An arginine on a helix marked out this site on the Arm DNA-binding domain-containing protein from Sutterella, offering both a positive charge and a long side chain to lean against. Nearby lay strands bearing hydrophobic residues and a tail rich in histidine and proline.

The target sequence: MSKNLSTRKIAALRPREKRYTVTDSHGLTLRVYPSGVKSWCLRISYGGRVTDLSLGRWPEVSLMQARQLARRNRQAPEGVDRRRHPLHPCR

The starting binder, a nanobody: QVQLVESGGRLVQTGGSLRLSCAASGDTLGIIYVGWFRQAPGKEREFVAAIFWLGGTPYYADSVAGRFTISRDNAKNTVALQMNSLKPEDTAIYYCAADAIGAGGRLETYWGQGTQVTVSS

Backbone model:
Amino acid sequence: MSKNLSTRKIAALRPREKRYTVTDSHGLTLRVYPSGVKSWCLRISYGGRVTDLSLGRWPEVSLMQARQLARRNRQAPEGVDRRRHPLHPCR
Amino acid sequence: QVQLVESGGRLVQTGGSLRLSCAASGDTLGIIYVGWFRQAPGKEREFVAAIFWLGGTPYYADSVAGRFTISRDNAKNTVALQMNSLKPEDTAIYYCAADAIGAGGRLETYWGQGTQVTVSS
């Protein structure tokens, strides 16, 4: 219960002095920056390694859209090497 | 699997403009972002611009910022690169690329076959 976001909860999140993270499900998180920017991050695990991918910013990417991508998040087959991201990892 | 097809590359004069298009098909529901890379003869492939598939936030290499604009077309499955104030050093094969999560949860990068842009003096 306490781990699930709602559009109303996201809109109420306030920036703080330091970046902080709020967790949803399936490896989906929302990072809230001191500037007020809210960015979606998807944590993907495969081959025993973890990487964070940026999905874009709230509200341009809605909670529903971010969750659609997150529901695809499954562990990669064992032995598959880590894929390179040509664009923007979540940092 | 995602298929990417670039179009619009041609010969143009210095100072001219050109619009490239990238059409995505197949399993497009997992696309995270689409971008453009370019490779000139004898040089390494370099990043040009990218856009997040869902939210539309664009990013640009310093060498093209202010001259190029990446956008999604009215159709969700197409990304365009508007190239203005073209210079001879913009001459390259332009490739569309996408990072996507497949239905099986694998993150993969897909590449188009490229479209040639030639900027003459």
């Amino acid at each position: 219960m306490s781990k699930n976001l709602s559009t109303r909860k996201i809109a109420a999140l306030r920036p703080r002095e330091k970046r902080y993270t709020v967790t949803d499900s399936h490896g989906l998180t929302l990072r809230v920056y001191p500037s007020g920017v809210k960015s979606w991050c998807l944590r993907i695990s495969y081959g025993g390694r973890v990487t964070d991918l940026s999905l874009g910013r709230w509200p341009e990417v809605s909670l529903m859209q971010a969750r659609q991508l997150a529901r695809r998040n499954r562990q990669a087959p064992e032995g598959v090497d880590r894929r390179r991201h040509p664009l923007h990892p979540c940092r | 699997q995602v298929q990417l097809v670039e179009s619009g590359g041609r010969l143009v004069q210095t100072g001219g403009s050109l619009r490239l298009s990238c059409a995505a098909s197949g399993d497009t529901l997992g696309i995270i972002y689409v971008g453009w890379f370019r490779q000139a003869p004898g040089k390494e492939r370099e990043f040009v611009a990218a856009i997040f598939w869902l939210g539309g936030t664009p990013y640009y290499a310093d060498s093209v910022a202010g001259r190029f604009t990446i956008s999604r077309d009215n159709a969700k499955n197409t990304v365009a690169l508007q190239m203005n104030s073209l210079k001879p050093e913009d001459t390259a094969i332009y490739y569309c690329a996408a990072d996507a999560i497949g239905a099986g949860g694998r993150l993969e990068t897909y590449w188009g076959q490229g479209t040639q842009v030639t900027v003459s003096s």

Residues are numbered sequentially along each chain, not by an antibody scheme. Every structure and outcome here was predicted by a structural model, so the effects are plausible but have not been measured.

At the start, that arginine, the target's Arg72, met Asp27 and Ile101 from the nanobody's first and third binding loops, CDR1 and CDR3. In CDR2, Phe52 lay across a target strand and Leu54 reached a helix. Residues from all three loops and the framework met the tail.

The first variant had serine in place of Gly104, a CDR3 residue that only grazed the target's Arg74. Its rank was about the same, and the starting design stayed. The serine merely brushed the target's Arg72, probably too lightly to matter.

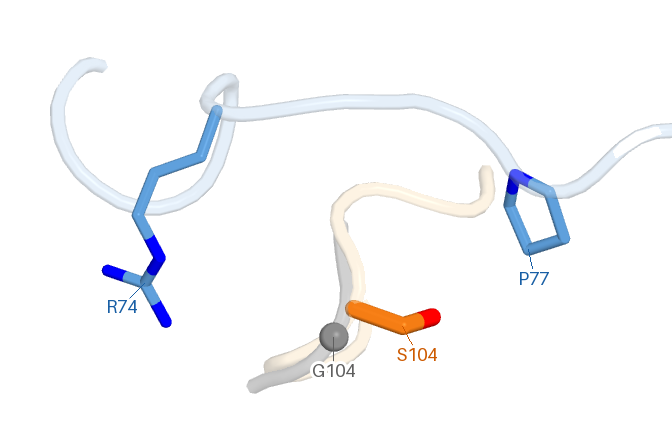
Serine in place of Gly104 near the target's Arg74 and Pro77, with the old residue in gray, the new one in orange and target residues in blue. These views use one predicted model apiece and draw its polar contacts as dashes; some don't hold up in repeat predictions, and the text doesn't count them.

Next came glutamate in place of Leu107, which rested in CDR3 against the target's Leu53 and His85. This variant ranked far lower. The model could no longer place the binder reliably, perhaps because a charged group is costly to bury where leucine had covered a partly hydrophobic surface.

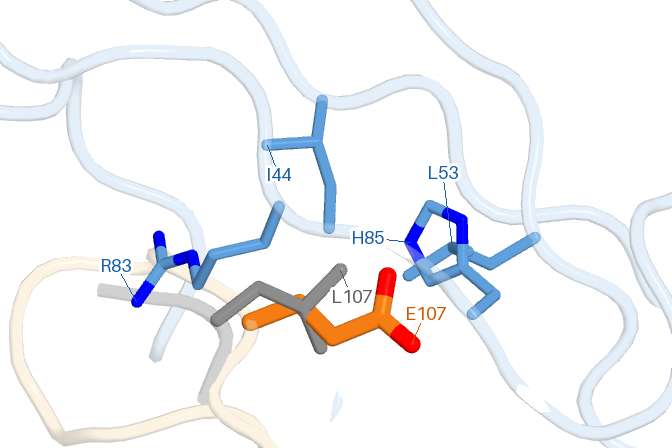
Glutamate in place of Leu107, overlaid on the earlier pose, with the target's Ile44, Leu53 and His85.

Valine in place of Ile101 shortened a CDR3 residue that touched the target's Ile44 and Arg72 and hydrogen-bonded to that arginine through its backbone. The modelled interface deteriorated. Valine kept the interactions with Arg72 but lost Ile44, suggesting that isoleucine's extra carbon supplied useful reach.

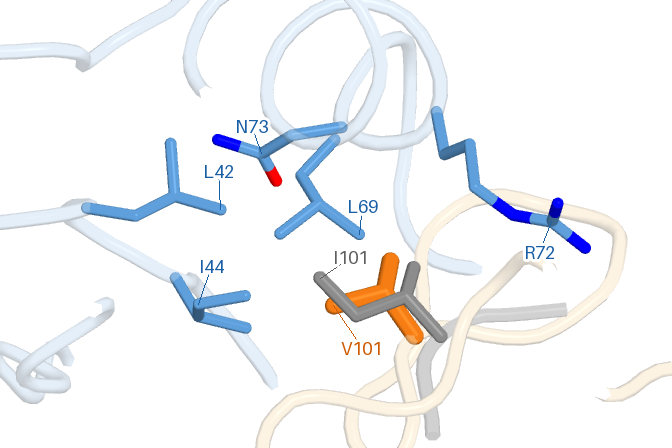
Valine in place of Ile101, with the target's Ile44, Leu69 and Arg72.

Also in CDR3, leucine went in place of Asp99, which sat against His85 and Pro86 in the target's tail. The result was a predicted gain, making this the best design so far. Leucine met the target's His85 and Leu87, and the binder's Thr109 also reached His85, although its Tyr33 and Leu107 lost hold of the target's Leu87 and Leu53, respectively. A nonpolar side chain probably suited this patch better than an acid without a salt bridge.

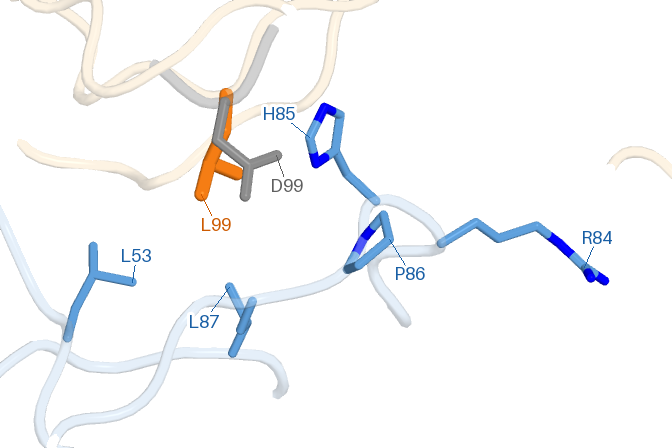
Leucine in place of Asp99, with the target's His85, Pro86 and Leu87.

With Leu99 carried forward, threonine went in place of Ala97, at the base of CDR3 and scarcely in contact with the target's His85. The ranking held level, so the swap was not kept. Threonine pressed against His85 and hydrogen-bonded to it, while the binder's Gly105 gained a backbone hydrogen bond with the target's Arg74. Why these additions brought no benefit was unclear.

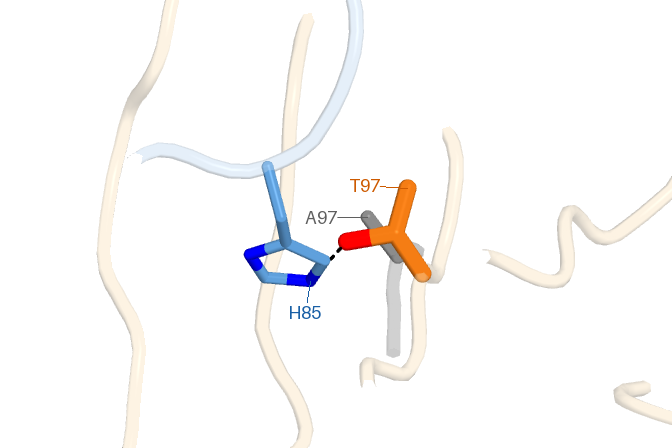
Threonine in place of Ala97, beside the target's His85.

One variant combined serine in place of Phe52, alanine in place of Ile101 and histidine in place of Glu108. The phenylalanine had covered the target's Ser54, Leu55, Gly56 and His88, and the isoleucine had held Arg72, while the CDR3 glutamate had no consistent partner at this stage. A large predicted loss followed, with no dependable binding arrangement. Shrinking two hydrophobic side chains may have removed too much packing, but no single swap could be blamed.

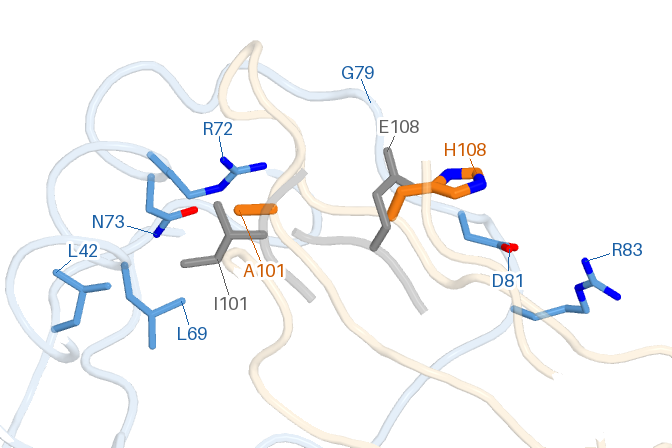
Alanine in place of Ile101 and histidine in place of Glu108, with the target's Leu69, Arg72 and Arg83.

In CDR1, glutamine in place of Asp27 changed the residue that formed a salt bridge with the target's Arg72. The variant ranked lower. Glutamine found no lasting contact, and although the binder's Gly105 gained a backbone hydrogen bond with the target's Arg74, that apparently did not make up for the lost charge pair.

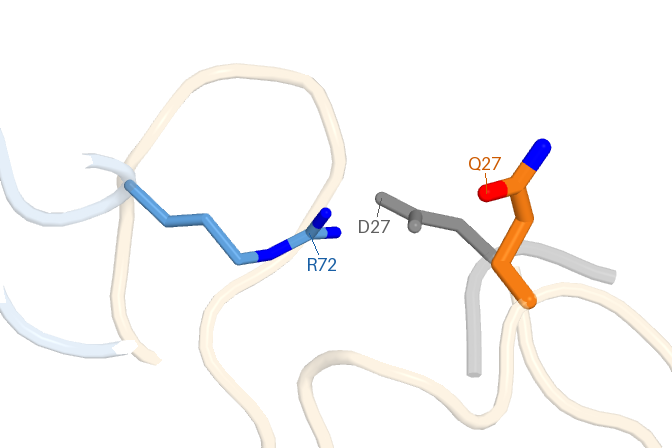
Glutamine in place of Asp27, beside the target's Arg72.

Tyrosine in place of Gly55 added a ring to CDR2, where the glycine had skimmed the target's Glu60 and Val61. The modelled interface deteriorated sharply, leaving the binder's position uncertain. There may have been no room for the ring, or the loop may have needed a backbone shape that glycine adopts most easily.

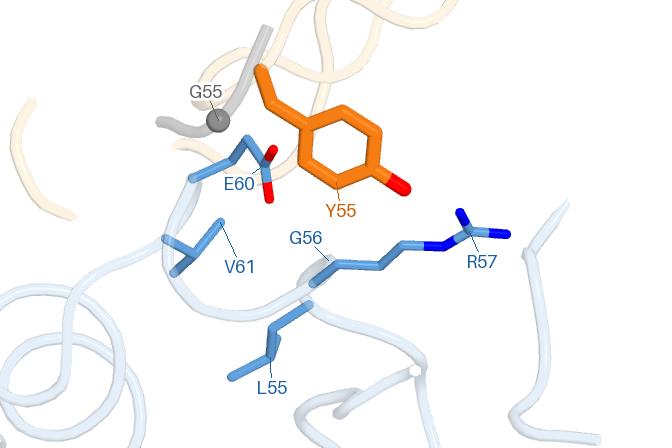
Tyrosine in place of Gly55, with the target's Leu55, Glu60 and Val61.

The next variant carried valine in place of Ile32, threonine in place of Gly102 and asparagine in place of Gly104. The CDR1 isoleucine had rested on the target's Leu53 and Leu55, while the CDR3 glycines had only brushed its Arg72 and Gln75, respectively. It ranked higher, and all three swaps were kept. Valine held the same leucines, and the threonine and asparagine stayed at the fringe. Elsewhere, the binder's Ile101 reached the target's Leu69, while Leu99 eased away from the target's His85. CDR3 may have settled differently, but the credit could not be divided.

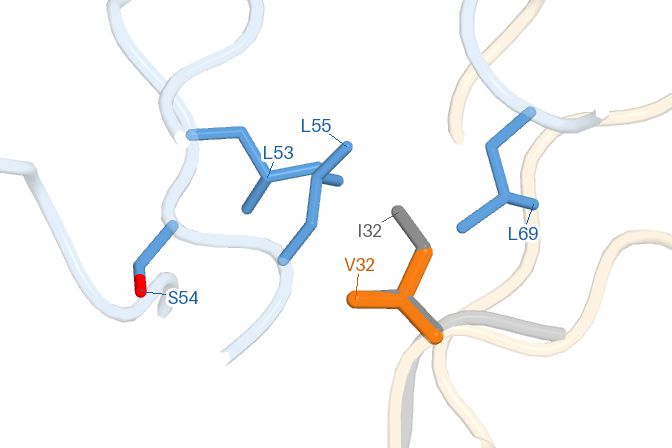
Valine in place of Ile32, with the target's Leu53, Leu55 and Leu69.

On that design, leucine went in place of Asp27, still paired with the target's Arg72. The predicted loss was large. Leucine made no stable contact, and the binder's Ile101 slipped off the target's Leu69. As with glutamine, the missing charge was the likely cause, perhaps compounded by leaving a greasy side chain exposed.

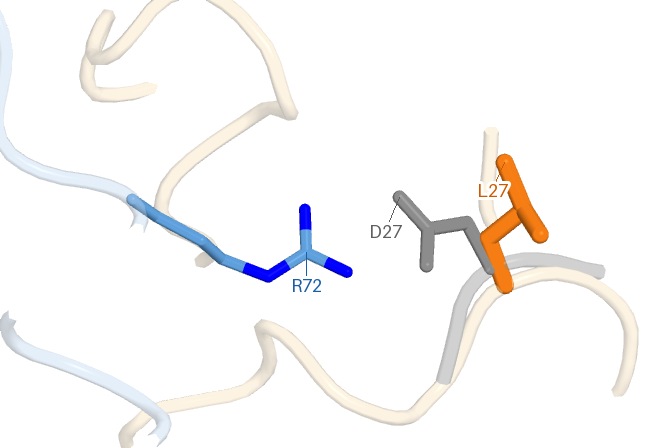
Leucine in place of Asp27, beside the target's Arg72.

Another variant put isoleucine in place of Val32, aspartate in place of Leu99 and serine in place of Asn104. The valine had lain against the target's Leu53 and Leu55. More loosely, the leucine had touched its Leu53, His85 and Leu87, and the asparagine its Arg72 and Arg74. This combination ranked lower than the best design so far. Isoleucine held only Leu55, aspartate met the target's Pro86, and serine remained peripheral. The binder's Ile101 lost the target's Leu69, and Leu107 traded the target's Ile44 for Leu53. The decline fitted the earlier preference for Leu99, though the other swaps could have contributed.

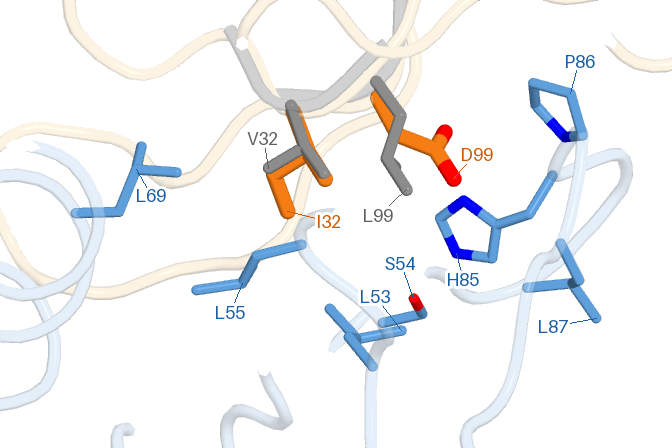
Isoleucine in place of Val32 and aspartate in place of Leu99, with the target's Leu53, Leu55, His85 and Pro86.

Glutamate in place of Phe52 brought a charge to CDR2, where the ring had spanned the target's Ser54, Leu55, Gly56 and His88. The modelled interface improved, and this became the best design so far. Glutamate hydrogen-bonded to Ser54 and still leaned on Leu55, although the binder's Val32 lost that leucine. The binder's Tyr33 gained a hydrogen bond to the backbone of the target's Ser54 and contact with its Pro89, and framework Phe37 met the target's Leu87. This strand seemed to reward a polar partner long enough to retain some packing.

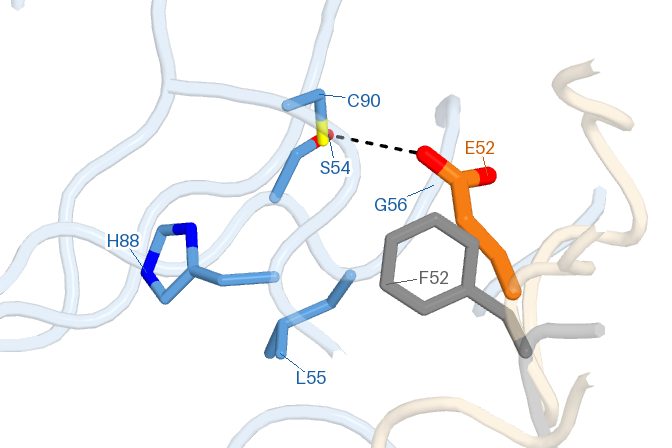
Glutamate in place of Phe52, with the target's Ser54, Leu55, Gly56 and His88.

With Glu52 retained, histidine went in place of Ala103, a CDR3 residue in glancing contact with the target's Arg72 and Gln75. The ranking hardly moved, and alanine stayed. Histidine only skirted the target's Arg72 and Arg74, so it probably faced mostly solvent.

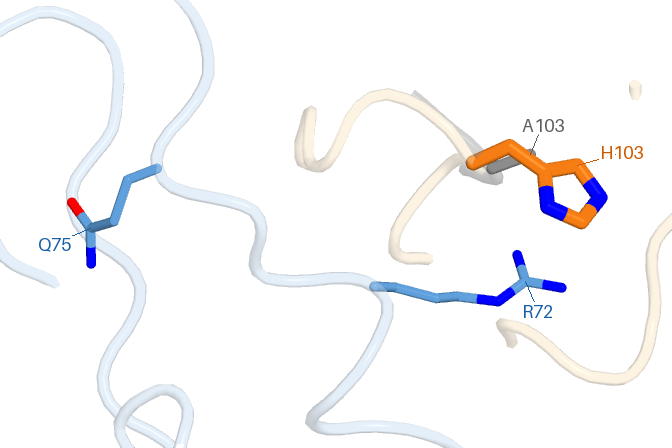
Histidine in place of Ala103, with the target's Arg72 and Gln75.

Then came arginine in place of Leu54, lysine in place of Ala103 and isoleucine in place of Leu107. Leu54 had nestled among the target's Val61, Gln65 and Leu69, Ala103 had sat at the rim, and Leu107 had held the target's His85 through packing and a backbone hydrogen bond. The variant ranked far lower, and the model found no convincing placement for it. Positive charge on a hydrophobic patch or near the target's arginines might have been responsible, as might isoleucine's different branching.

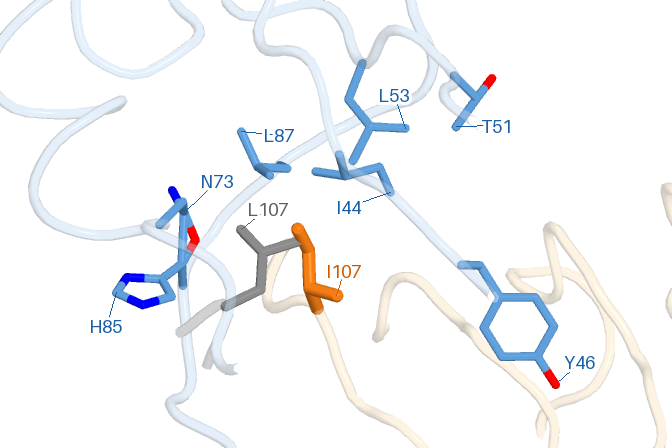
Isoleucine in place of Leu107, with the target's Ile44, Leu53 and His85.

Methionine in place of Leu54 altered only the CDR2 contact with the target's Val61, Gln65 and Leu69. There was no clear predicted gain or loss, so leucine remained. Methionine kept those partners and added the target's Leu55, suggesting that the patch accepted another hydrophobic side chain of similar size.

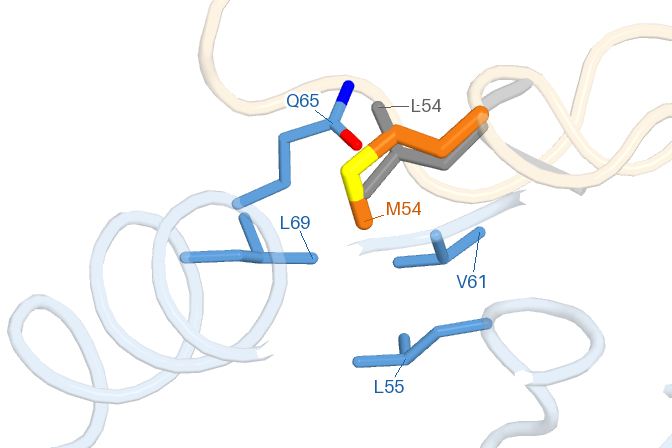
Methionine in place of Leu54, with the target's Leu55, Val61, Gln65 and Leu69.

Phenylalanine in place of Tyr33 removed a hydroxyl group from CDR1. The tyrosine had hydrogen-bonded to the backbone of the target's Ser54 while lying against that residue and the tail's Leu87, His88 and Pro89. The modelled interface deteriorated severely, and no reliable pose remained. Since the ring was preserved, the hydroxyl's hydrogen bond was probably the critical loss.

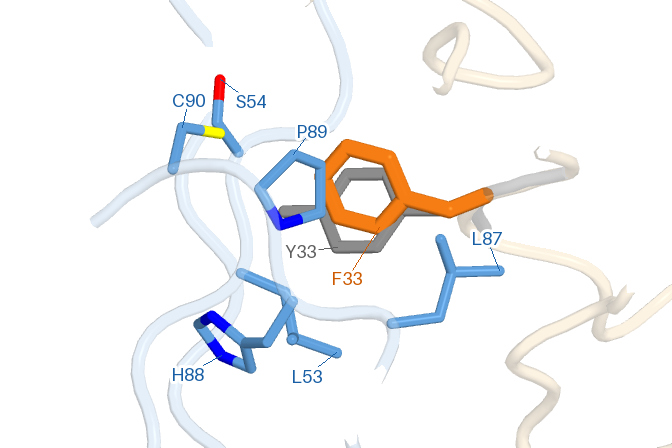
Phenylalanine in place of Tyr33, overlaid on the earlier pose, with the target's Ser54, Leu87, His88 and Pro89.

Valine in place of Tyr33 set a small, branched side chain at the same junction of the target's strand and tail. It too ranked far lower, with the binder's placement unresolved. Like phenylalanine, valine lacked the hydroxyl, and it presumably gave up the ring's packing as well.

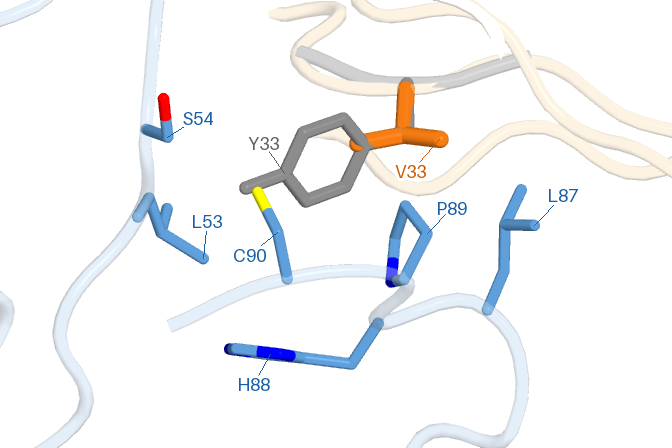
Valine in place of Tyr33, overlaid on the earlier pose, with the target's Ser54, Leu87, His88 and Pro89.

A further variant had glutamate in place of Leu54, serine in place of Gly55 and asparagine in place of Arg106. The leucine had covered the target's Val61, Gln65 and Leu69, the glycine had hydrogen-bonded backbone to backbone with its Leu55, and the CDR3 arginine had grazed its Tyr46. The outcome was a steep predicted loss, without a trustworthy pose. Putting charge at binder position 54 and replacing Gly55 both echoed earlier losses, but their effects could not be separated here.

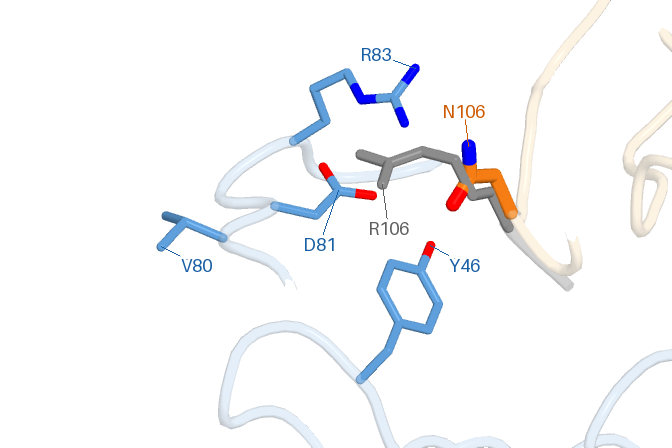
Asparagine in place of Arg106, overlaid on the earlier pose, with the target's Tyr46, Asp81 and Arg83.

The best design overall was the variant that introduced Glu52, carrying Val32, Leu99, Thr102 and Asn104 from earlier swaps. It ranked far higher than the start, and its interface was predicted with confidence.

Its sequence: QVQLVESGGRLVQTGGSLRLSCAASGDTLGIVYVGWFRQAPGKEREFVAAIEWLGGTPYYADSVAGRFTISRDNAKNTVALQMNSLKPEDTAIYYCAALAITANGRLETYWGQGTQVTVSS

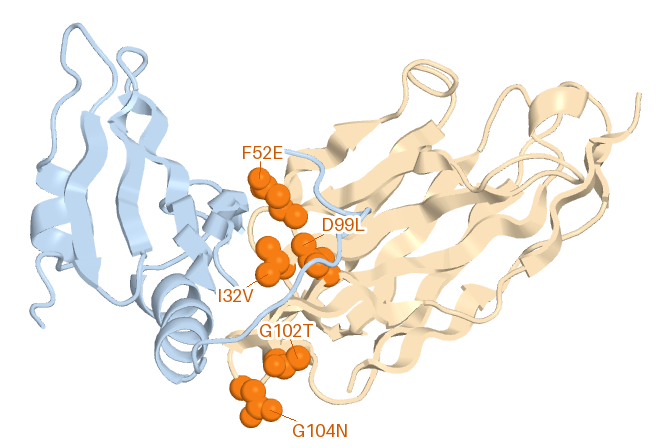
The final complex, with the target in pale blue, the binder in pale orange and side chains that differ from the start as orange spheres.

Around the target's Arg72, the predictions favored a binder with a negative charge at position 27 and a hydrophobic side chain with isoleucine's reach at 101. At the target's Ser54 they favored hydrogen bonding from Glu52 and Tyr33, whose ring also met the tail. Nonpolar side chains suited the neighbouring patches: leucine or methionine at binder position 54 against the target's Val61 and Leu69, and leucines at 99 and 107 around its His85. The final model also placed the binder's Val32 on the target's Leu53, Phe37, Tyr59 and Trp111 along the tail, and Glu108 in a salt bridge with the target's Arg83, though none of these was tested alone.

Single swaps at binder positions 97, 103 and 104 made little difference. What the predictions argued against was neutralizing Asp27, shortening Ile101, putting an acid at 99 or 107, adding bulk at Gly55, or taking the hydroxyl from Tyr33.